The target is a bifunctional 4-hydroxy-2-oxoglutarate aldolase/2-dehydro-3-deoxy-phosphogluconate aldolase from Actinomycetota.

Target sequence: MYSWERVARIADAKIVGILRTATAVQAVSTARALLDGGLRVVEVSLVTPDALEAIRELSTVEGDVLIGAGTVLDEASARLAIEADARFLVAPTVNEAVIACGNRYGAPVLAGAQTPTEAVRAVEAGAALVKLFPAETLGPAYLKSVRAALPQIGFVPTGGVGADNIADWFAAGAVAVGVGGSLTQGDTRARVADLYSRIPG

Starting minibinder: SSELVKEARRDLERLEKFLEEHRDTVQLPVLVYIIEQVEGFVEFLEDKLDEGTMSDEDEDTLRKLVKEYKRVLRELYEIFRRLAQ

Structure prediction before any mutation:
């Protein structure tokens, strides 16, 4: 039952902050700055050195914060991330074993896809949402067209999403967006606040 | 079984709060996912009731909770029909 509530919290938060850092210490400090700035959902890429330790530490943060694992490539990595208390998983592809593992343990899975066939396969395998990547190459008009045929599938555009285009993605019907490196350049708190100010509604 | 009843009650309360806060704003794909998860949990609870392994008190409470889950599902289906039209 945790799975549906976590998906609703991702949708309410609108922004999934994506961290890939040189060290686990840097991942923790960067995530804390983002959360202090008002971000509520953070994904730590498993390519980050000692990512599982960063996830364990960040998962002790109080409040309505969700910490997930990104770049989950196989079932073993999915299980390890869940043991580290990741509350959601992000796979770069439609990986059925990762999706099944996440669902078994109440961690919703965001599956990476680009095409309608991949998106349908992800949802049929039990993915909660589809991470549309790379979003900047496809564009909001592509999302709007795919959603006209597949209104029951939720999309999270990722890749090149930032202040200049975030409103367009939500106007096209994104459930949430993934935002990476641009969040951490300069004043992190001000960047988070700016992004949220641009989301319609 | 007592633990199952407590879990089912907590999840129902969270689901009812979600409806209060989001019935007019929820997006169709999020709603579809919620419906599927709740349907699966109701089936799980009904299977547990059919096993007949819990106290009469726990069974009576869980049957009432399942009835309330089904009422919530009907509300979710109504929202789905409005969004899908």
């Amino acid at each position: 039952m945790y799975s549906w509530e976590r998906v609703a919290r991702i949708a309410d938060a609108k922004i999934v902050g994506i961290l890939r850092t040189a060290t686990a210490v840097q991942a923790v400090s960067t995530a804390r700055a983002l959360l202090d700035g008002g971000l509520r959902v953070v994904e730590v890429s498993l390519v980050t050195p000692d990512a599982l330790e960063a996830i364990r530490e960040l998962s002790t943060v109080e409040g309505d914060v969700l910490i997930g694992a990104g770049t989950v490539l196989d079932e073993a990595s999915a299980r390890l991330a869940i043991e580290a208390d990741a509350r959601f998983l992000v796979a770069p592809t439609v990986n059925e074993a990762v999706i099944a593992c996440g669902n078994r343990y109440g961690a919703p899975v965001l599956a990476g896809a680009q095409t309608p066939t991949e998106a349908v396969r992800a949802v049929e395998a039990g993915a909660a949402l589809v991470k549309l990547f790379p979003a900047e190459t496809l564009g909001p008009a592509y999302l709007k067209s795919v959603r006209a045929a597949l209104p029951q599938i939720g999309f999270v555009p990722t890749g090149g999403v930032g202040a200049d285009n975030i409103a367009d993605w939500f106007a096209a019907g994104a459930v949430a967006v993934g935002v990476g490196g641009s969040l951490t350049q300069g004043d992190t708190r001000a960047r988070v606040a700016d992004l949220y100010s641009r989301i319609p509604g | 079984s007592s633990e199952l009843v407590k879990e089912a009650r907590r999840d129902l309360e969270r689901l009812e709060k979600f409806l209060e806060e989001h019935r007019d704003t929820v997006q169709l794909p999020v709603l579809v996912y919620i419906i599927e998860q709740v349907e699966g949990f109701v089936e799980f609870l009904e299977d547990k009731l059919d096993e007949g392994t819990m106290s009469d008190e726990d069974e009576d409470t869980l049957r009432k909770l399942v009835k309330e889950y089904k009422r919530v599902l009907r509300e979710l289906y109504e929202i789905f029909r409005r969004l899908a039209q």

All structures and binding effects here are computed predictions, and none has been tested by experiment.

## Round 1: Pro29

Problem: The starting binder is our template, the best design so far. Its Pro29, in helix 2, rests against target Ile153 and Gly154. Say we change proline 29 to leucine. Gain, loss, or no real change in binding?

Solution: A large predicted loss. The variant has no reliable bound arrangement. Proline's compact, rigid ring may fit this target loop in a way leucine cannot.

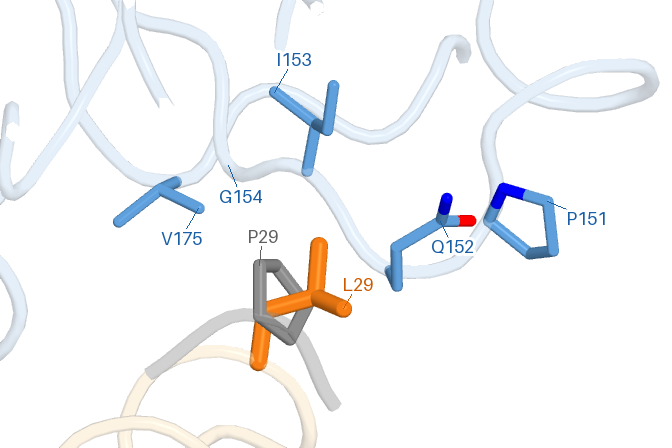
Binder proline 29 (gray) to leucine (orange), with target Pro151, Gln152, Ile153, Gly154 and Val175 in blue. Throughout, dashed lines are the polar contacts of just the one model drawn; the description keeps to bonds found in a majority of the models.

## Round 2: Arg14

Problem: Binder Arg14, in helix 1, forms a salt bridge with target Glu5. Explain whether changing arginine 14 to phenylalanine gains or loses affinity compared with the template.

Solution: It loses predicted affinity. Phenylalanine lies against target Trp4 and Glu5, but this packing apparently cannot replace the charge pairing.

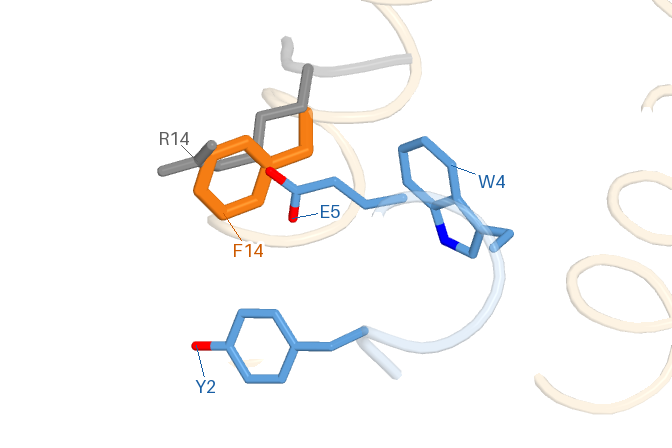
Binder arginine 14 to phenylalanine, with target Tyr2, Trp4 and Glu5.

## Round 3: Asp11

Problem: Binder Asp11, in helix 1, only grazes target Trp4. Is binding preserved on changing aspartate 11 to valine?

Solution: Preserved and improved, by prediction, so this variant becomes the template. Val11 meets target Tyr2, and binder Gln27 gains a hydrogen bond to the backbone of target Ala174. A small nonpolar side chain probably suits this aromatic patch better than a carboxylate.

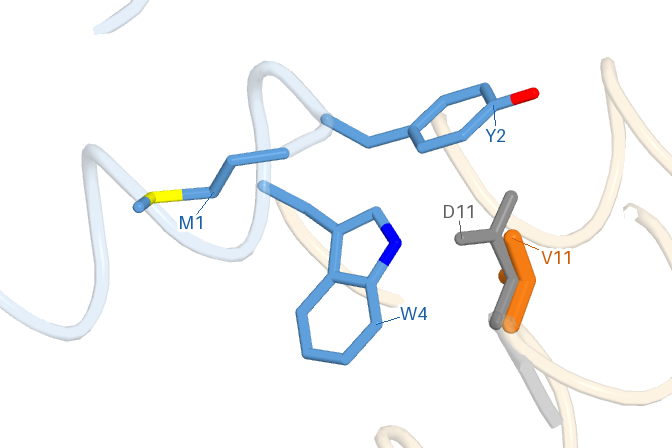
Binder aspartate 11 to valine, with target Met1, Tyr2 and Trp4.

## Round 4: Phe44

Problem: Binder Phe44, in helix 2, has no lasting target contact. Say we change phenylalanine 44 to lysine. Gain, loss, or no real change?

Solution: No real change is predicted, and the template stays. Lysine does not engage the target either, which likely explains the tolerance.

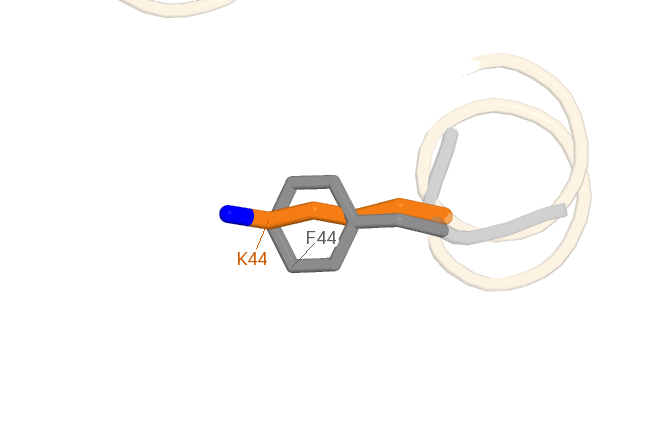
Binder phenylalanine 44 to lysine, with no target residue nearby.

## Round 5: Arg14

Problem: Binder Arg14 both lies against target Glu5 and pairs with its charge. Explain whether changing arginine 14 to lysine gains or loses affinity.

Solution: It loses modelled affinity. Lysine keeps the salt bridge and touches target Trp4 and Glu5, so the contacts alone do not explain the drop. Since phenylalanine also falls short, arginine's broad, charged guanidinium group may be what matters.

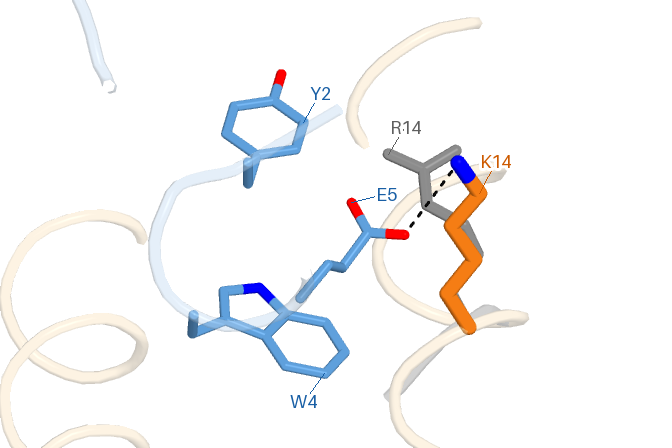
Binder arginine 14 to lysine, with target Tyr2, Trp4 and Glu5.

## Round 6: Glu7, Val30 and Ile34

Problem: Binder Glu7, in helix 1, touches and hydrogen-bonds to target Tyr2. In helix 2, Val30 meets target Val175 and Ile34 meets target Trp4. Is binding preserved on changing glutamate 7 to tyrosine, valine 30 to tyrosine and isoleucine 34 to arginine?

Solution: No, predicted binding is greatly reduced, and the binder cannot be placed with confidence. Tyr30 may crowd its site, and Arg34 may bring charge into a nonpolar contact, but no single substitution can be blamed.

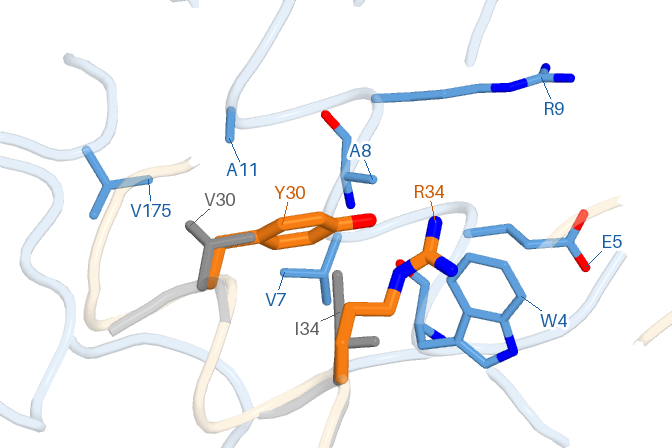
Binder valine 30 to tyrosine and isoleucine 34 to arginine, overlaid on the template's pose, with target residues including Trp4, Val7 and Val175.

## Round 7: Glu13

Problem: Binder Glu13, in helix 1, makes no consistent target contact. Say we change glutamate 13 to arginine. Gain, loss, or no real change?

Solution: No real change in computed binding, so the template keeps glutamate. Arginine also finds no partner, suggesting that charge matters little here.

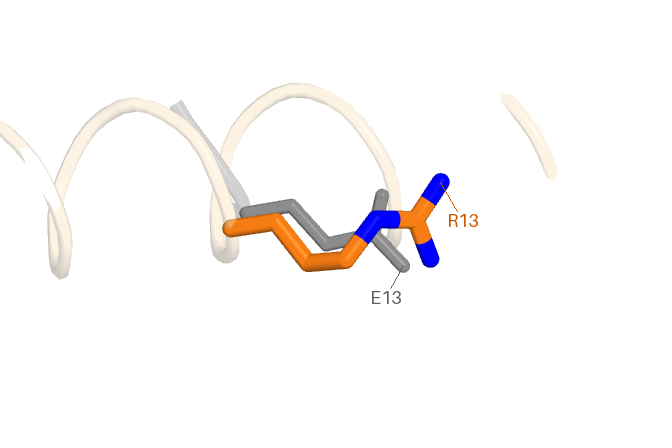
Binder glutamate 13 to arginine, with no target residue in range.

## Round 8: Arg10

Problem: Binder Arg10, in helix 1, lacks a stable partner on the target. Explain whether changing arginine 10 to glutamate gains or loses affinity.

Solution: Neither; predicted affinity is conserved, and the template stands. Glutamate likewise stays off the target, which is probably why the charge reversal is tolerated.

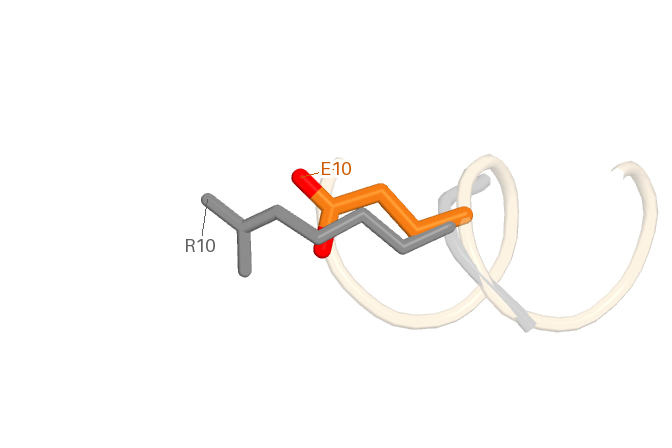
Binder arginine 10 to glutamate, with no target residue close by.

## Round 9: Lys6

Problem: Binder Lys6, early in helix 1, has no persistent target contact. Is binding preserved on changing lysine 6 to arginine?

Solution: Yes, modelled binding is essentially preserved, and the template is unchanged. Arginine keeps the charge and adds no contact, so the target presumably sees little difference.

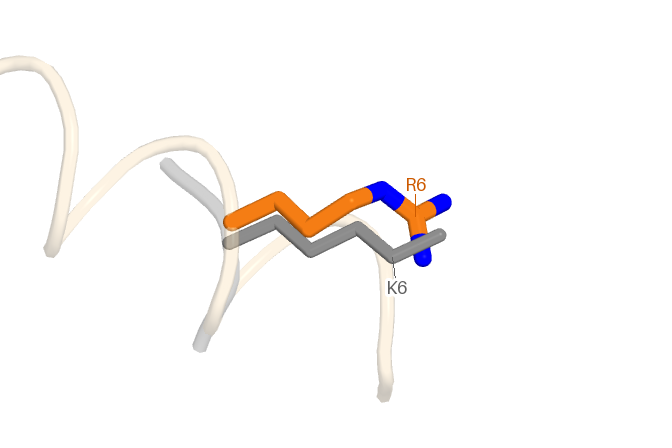
Binder lysine 6 to arginine, with no target residue nearby.

## Round 10: Glu7, Arg14 and Phe18

Problem: Along binder helix 1, Glu7 hydrogen-bonds to target Tyr2, Arg14 pairs with target Glu5, and Phe18 covers target Trp4 and Ala8. Say we change glutamate 7 to leucine, arginine 14 to asparagine and phenylalanine 18 to methionine. Gain, loss, or no real change?

Solution: A large predicted loss. Leu7 releases target Tyr2, Asn14 only brushes target Glu5, and Met18 lies on target Trp4 and Glu5. Elsewhere, binder Val30 shifts from target Val175 to Val7, His22 loses its packing against target Asp12, and Gln27 loses its hydrogen bond. Binder Val11 and Tyr33 add packing against target Trp4 and Ser3, respectively. The lost polar links probably outweigh these additions, though the substitutions' effects cannot be separated.

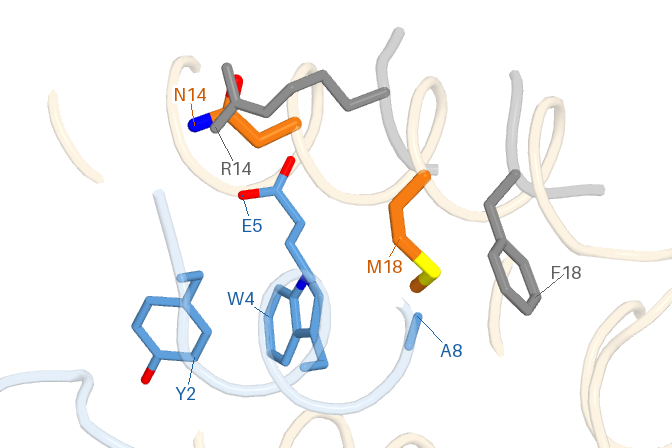
Binder phenylalanine 18 to methionine and arginine 14 to asparagine, with target Tyr2, Trp4, Glu5 and Ala8.

## Round 11: Leu15, Leu28 and Pro29

Problem: Binder Leu15, in helix 1, touches target Trp4. In helix 2, Leu28 meets target Pro151 and Pro29 meets target Gln152 through Gly154. Explain whether changing leucine 15 to valine, leucine 28 to lysine and proline 29 to leucine gains or loses affinity.

Solution: It loses a great deal of predicted affinity, and no dependable complex emerges. Leu29 alone does similar damage in round 1 and may suffice here, leaving the other two effects unknown.

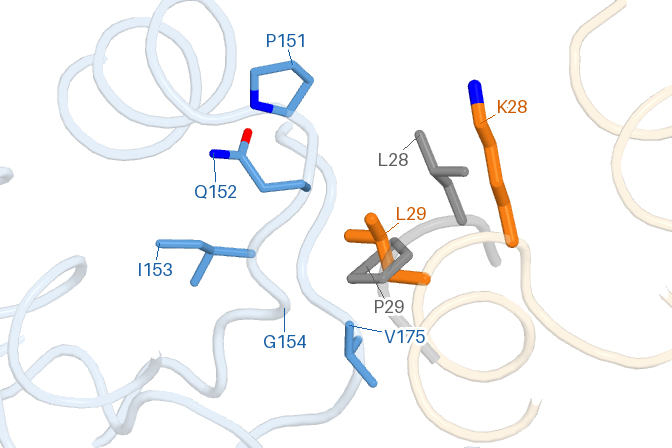
Binder proline 29 to leucine and leucine 28 to lysine, with target Pro151 through Gly154 and Val175.

## Round 12: Glu16, Glu43 and Asp47

Problem: Binder Glu16 in helix 1, and Glu43 and Asp47 in helix 2, make no lasting target contacts. Is binding preserved on changing glutamate 16, glutamate 43 and aspartate 47 each to arginine?

Solution: Predicted binding is preserved and improved, and all three enter the template. None of the arginines engages the target, so contacts do not explain the gain. Reducing the binder's negative charge might help, but no one substitution earns the credit.

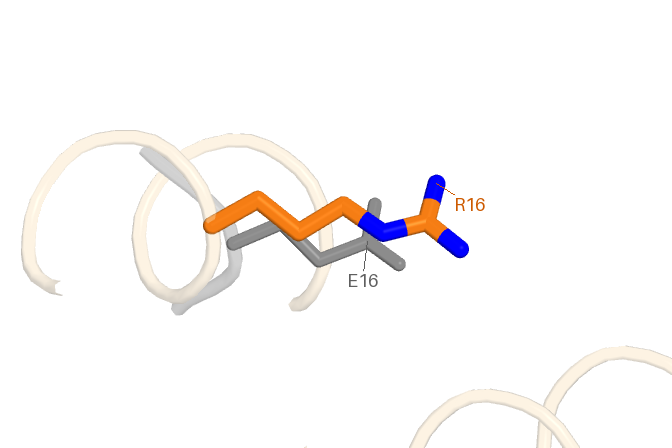
Binder glutamate 16 to arginine, with no target residue in range.

## Round 13: Val32

Problem: Binder Val32, in helix 2, leans on target Gln152. Say we change valine 32 to threonine. Gain, loss, or no real change?

Solution: No real change is predicted, so valine stays. Threonine keeps the contact, probably because its shape is similar and the polar glutamine tolerates a hydroxyl.

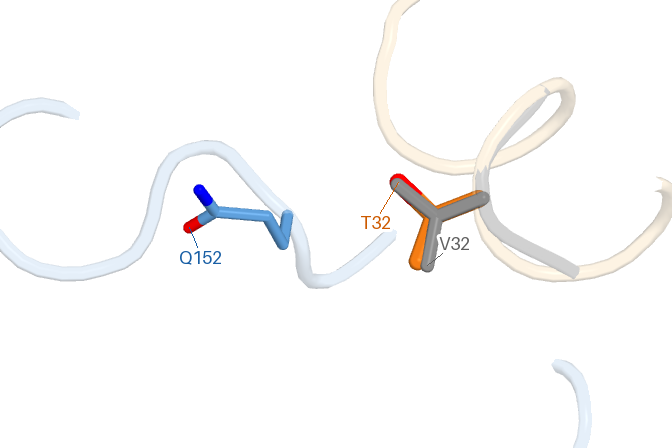
Binder valine 32 to threonine, with target Gln152.

## Round 14: Phe80

Problem: Binder Phe80, in helix 3, has no regular target partner. Explain whether changing phenylalanine 80 to glutamate gains or loses affinity.

Solution: It gains predicted affinity, and Glu80 joins the template. Glutamate forms no stable target contact either, so the benefit is unexplained and may be indirect.

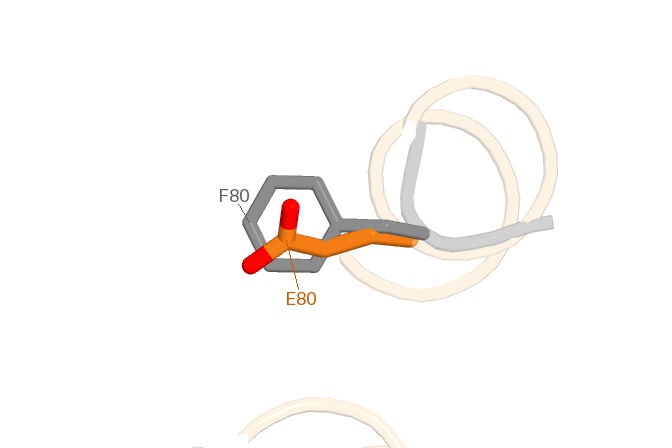
Binder phenylalanine 80 to glutamate, with no target residue close by.

## Round 15: Arg10, Lys17 and Glu75

Problem: Binder Arg10 and Lys17 in helix 1, and Glu75 in helix 3, lack consistent target contacts. Is binding preserved on changing arginine 10 to aspartate, lysine 17 to arginine and glutamate 75 to threonine?

Solution: Yes, computed binding is essentially preserved, and the template stays. Asp10 touches and hydrogen-bonds to target Tyr2, while Arg17 and Thr75 remain unengaged. Binder Arg14 adds packing against target Tyr2 and Trp4, but binder Glu7 lets go of that tyrosine and binder Gln27 loses its hydrogen bond. These changes plausibly cancel.

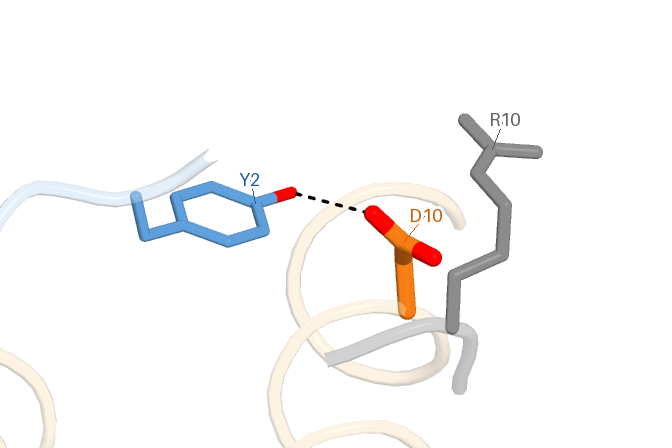
Binder arginine 10 to aspartate, with target Tyr2.

## The best design

The round 14 template is the best overall and is predicted to bind far better than the start. It carries aspartate 11 to valine, phenylalanine 80 to glutamate, and arginines at positions 16, 43 and 47.

Final sequence: SSELVKEARRVLERLRKFLEEHRDTVQLPVLVYIIEQVEGFVRFLERKLDEGTMSDEDEDTLRKLVKEYKRVLRELYEIERRLAQ

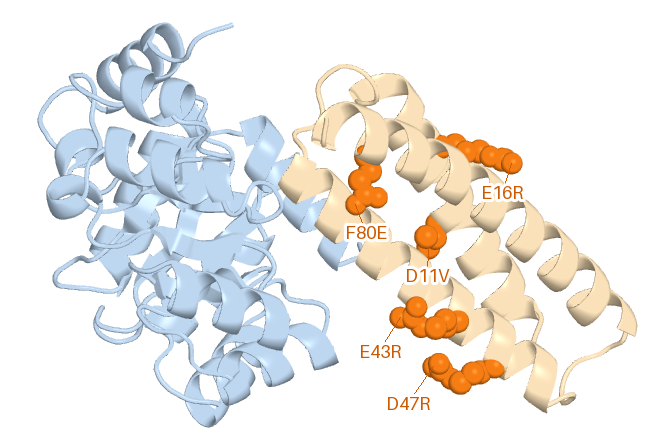
The final complex, with the target pale blue, the binder pale orange and the substituted side chains as orange spheres.

## What this target wants

The predictions favor a binder that surrounds target Trp4 with Leu15, Phe18, Tyr33, Ile34 and Gln37, a largely nonpolar set, and offers target Tyr2 a small hydrophobic residue at position 11. They favor arginine at 14 for target Glu5, and proline at 29 against the target loop around Ile153. Nearby, binder Leu28 and Val30 meet target Pro151 and Val175, while position 32 accepts valine or threonine. Binder Glu7, His22, Gln27 and Tyr33 supply hydrogen bonds, though none is tested alone.

The predictions argue against leucine at 29, lysine or phenylalanine at 14, and the combined replacements tried at 7, 30 and 34 or at 7, 14 and 18. Positions outside the interface tolerate the changes tried and sometimes improve predicted binding.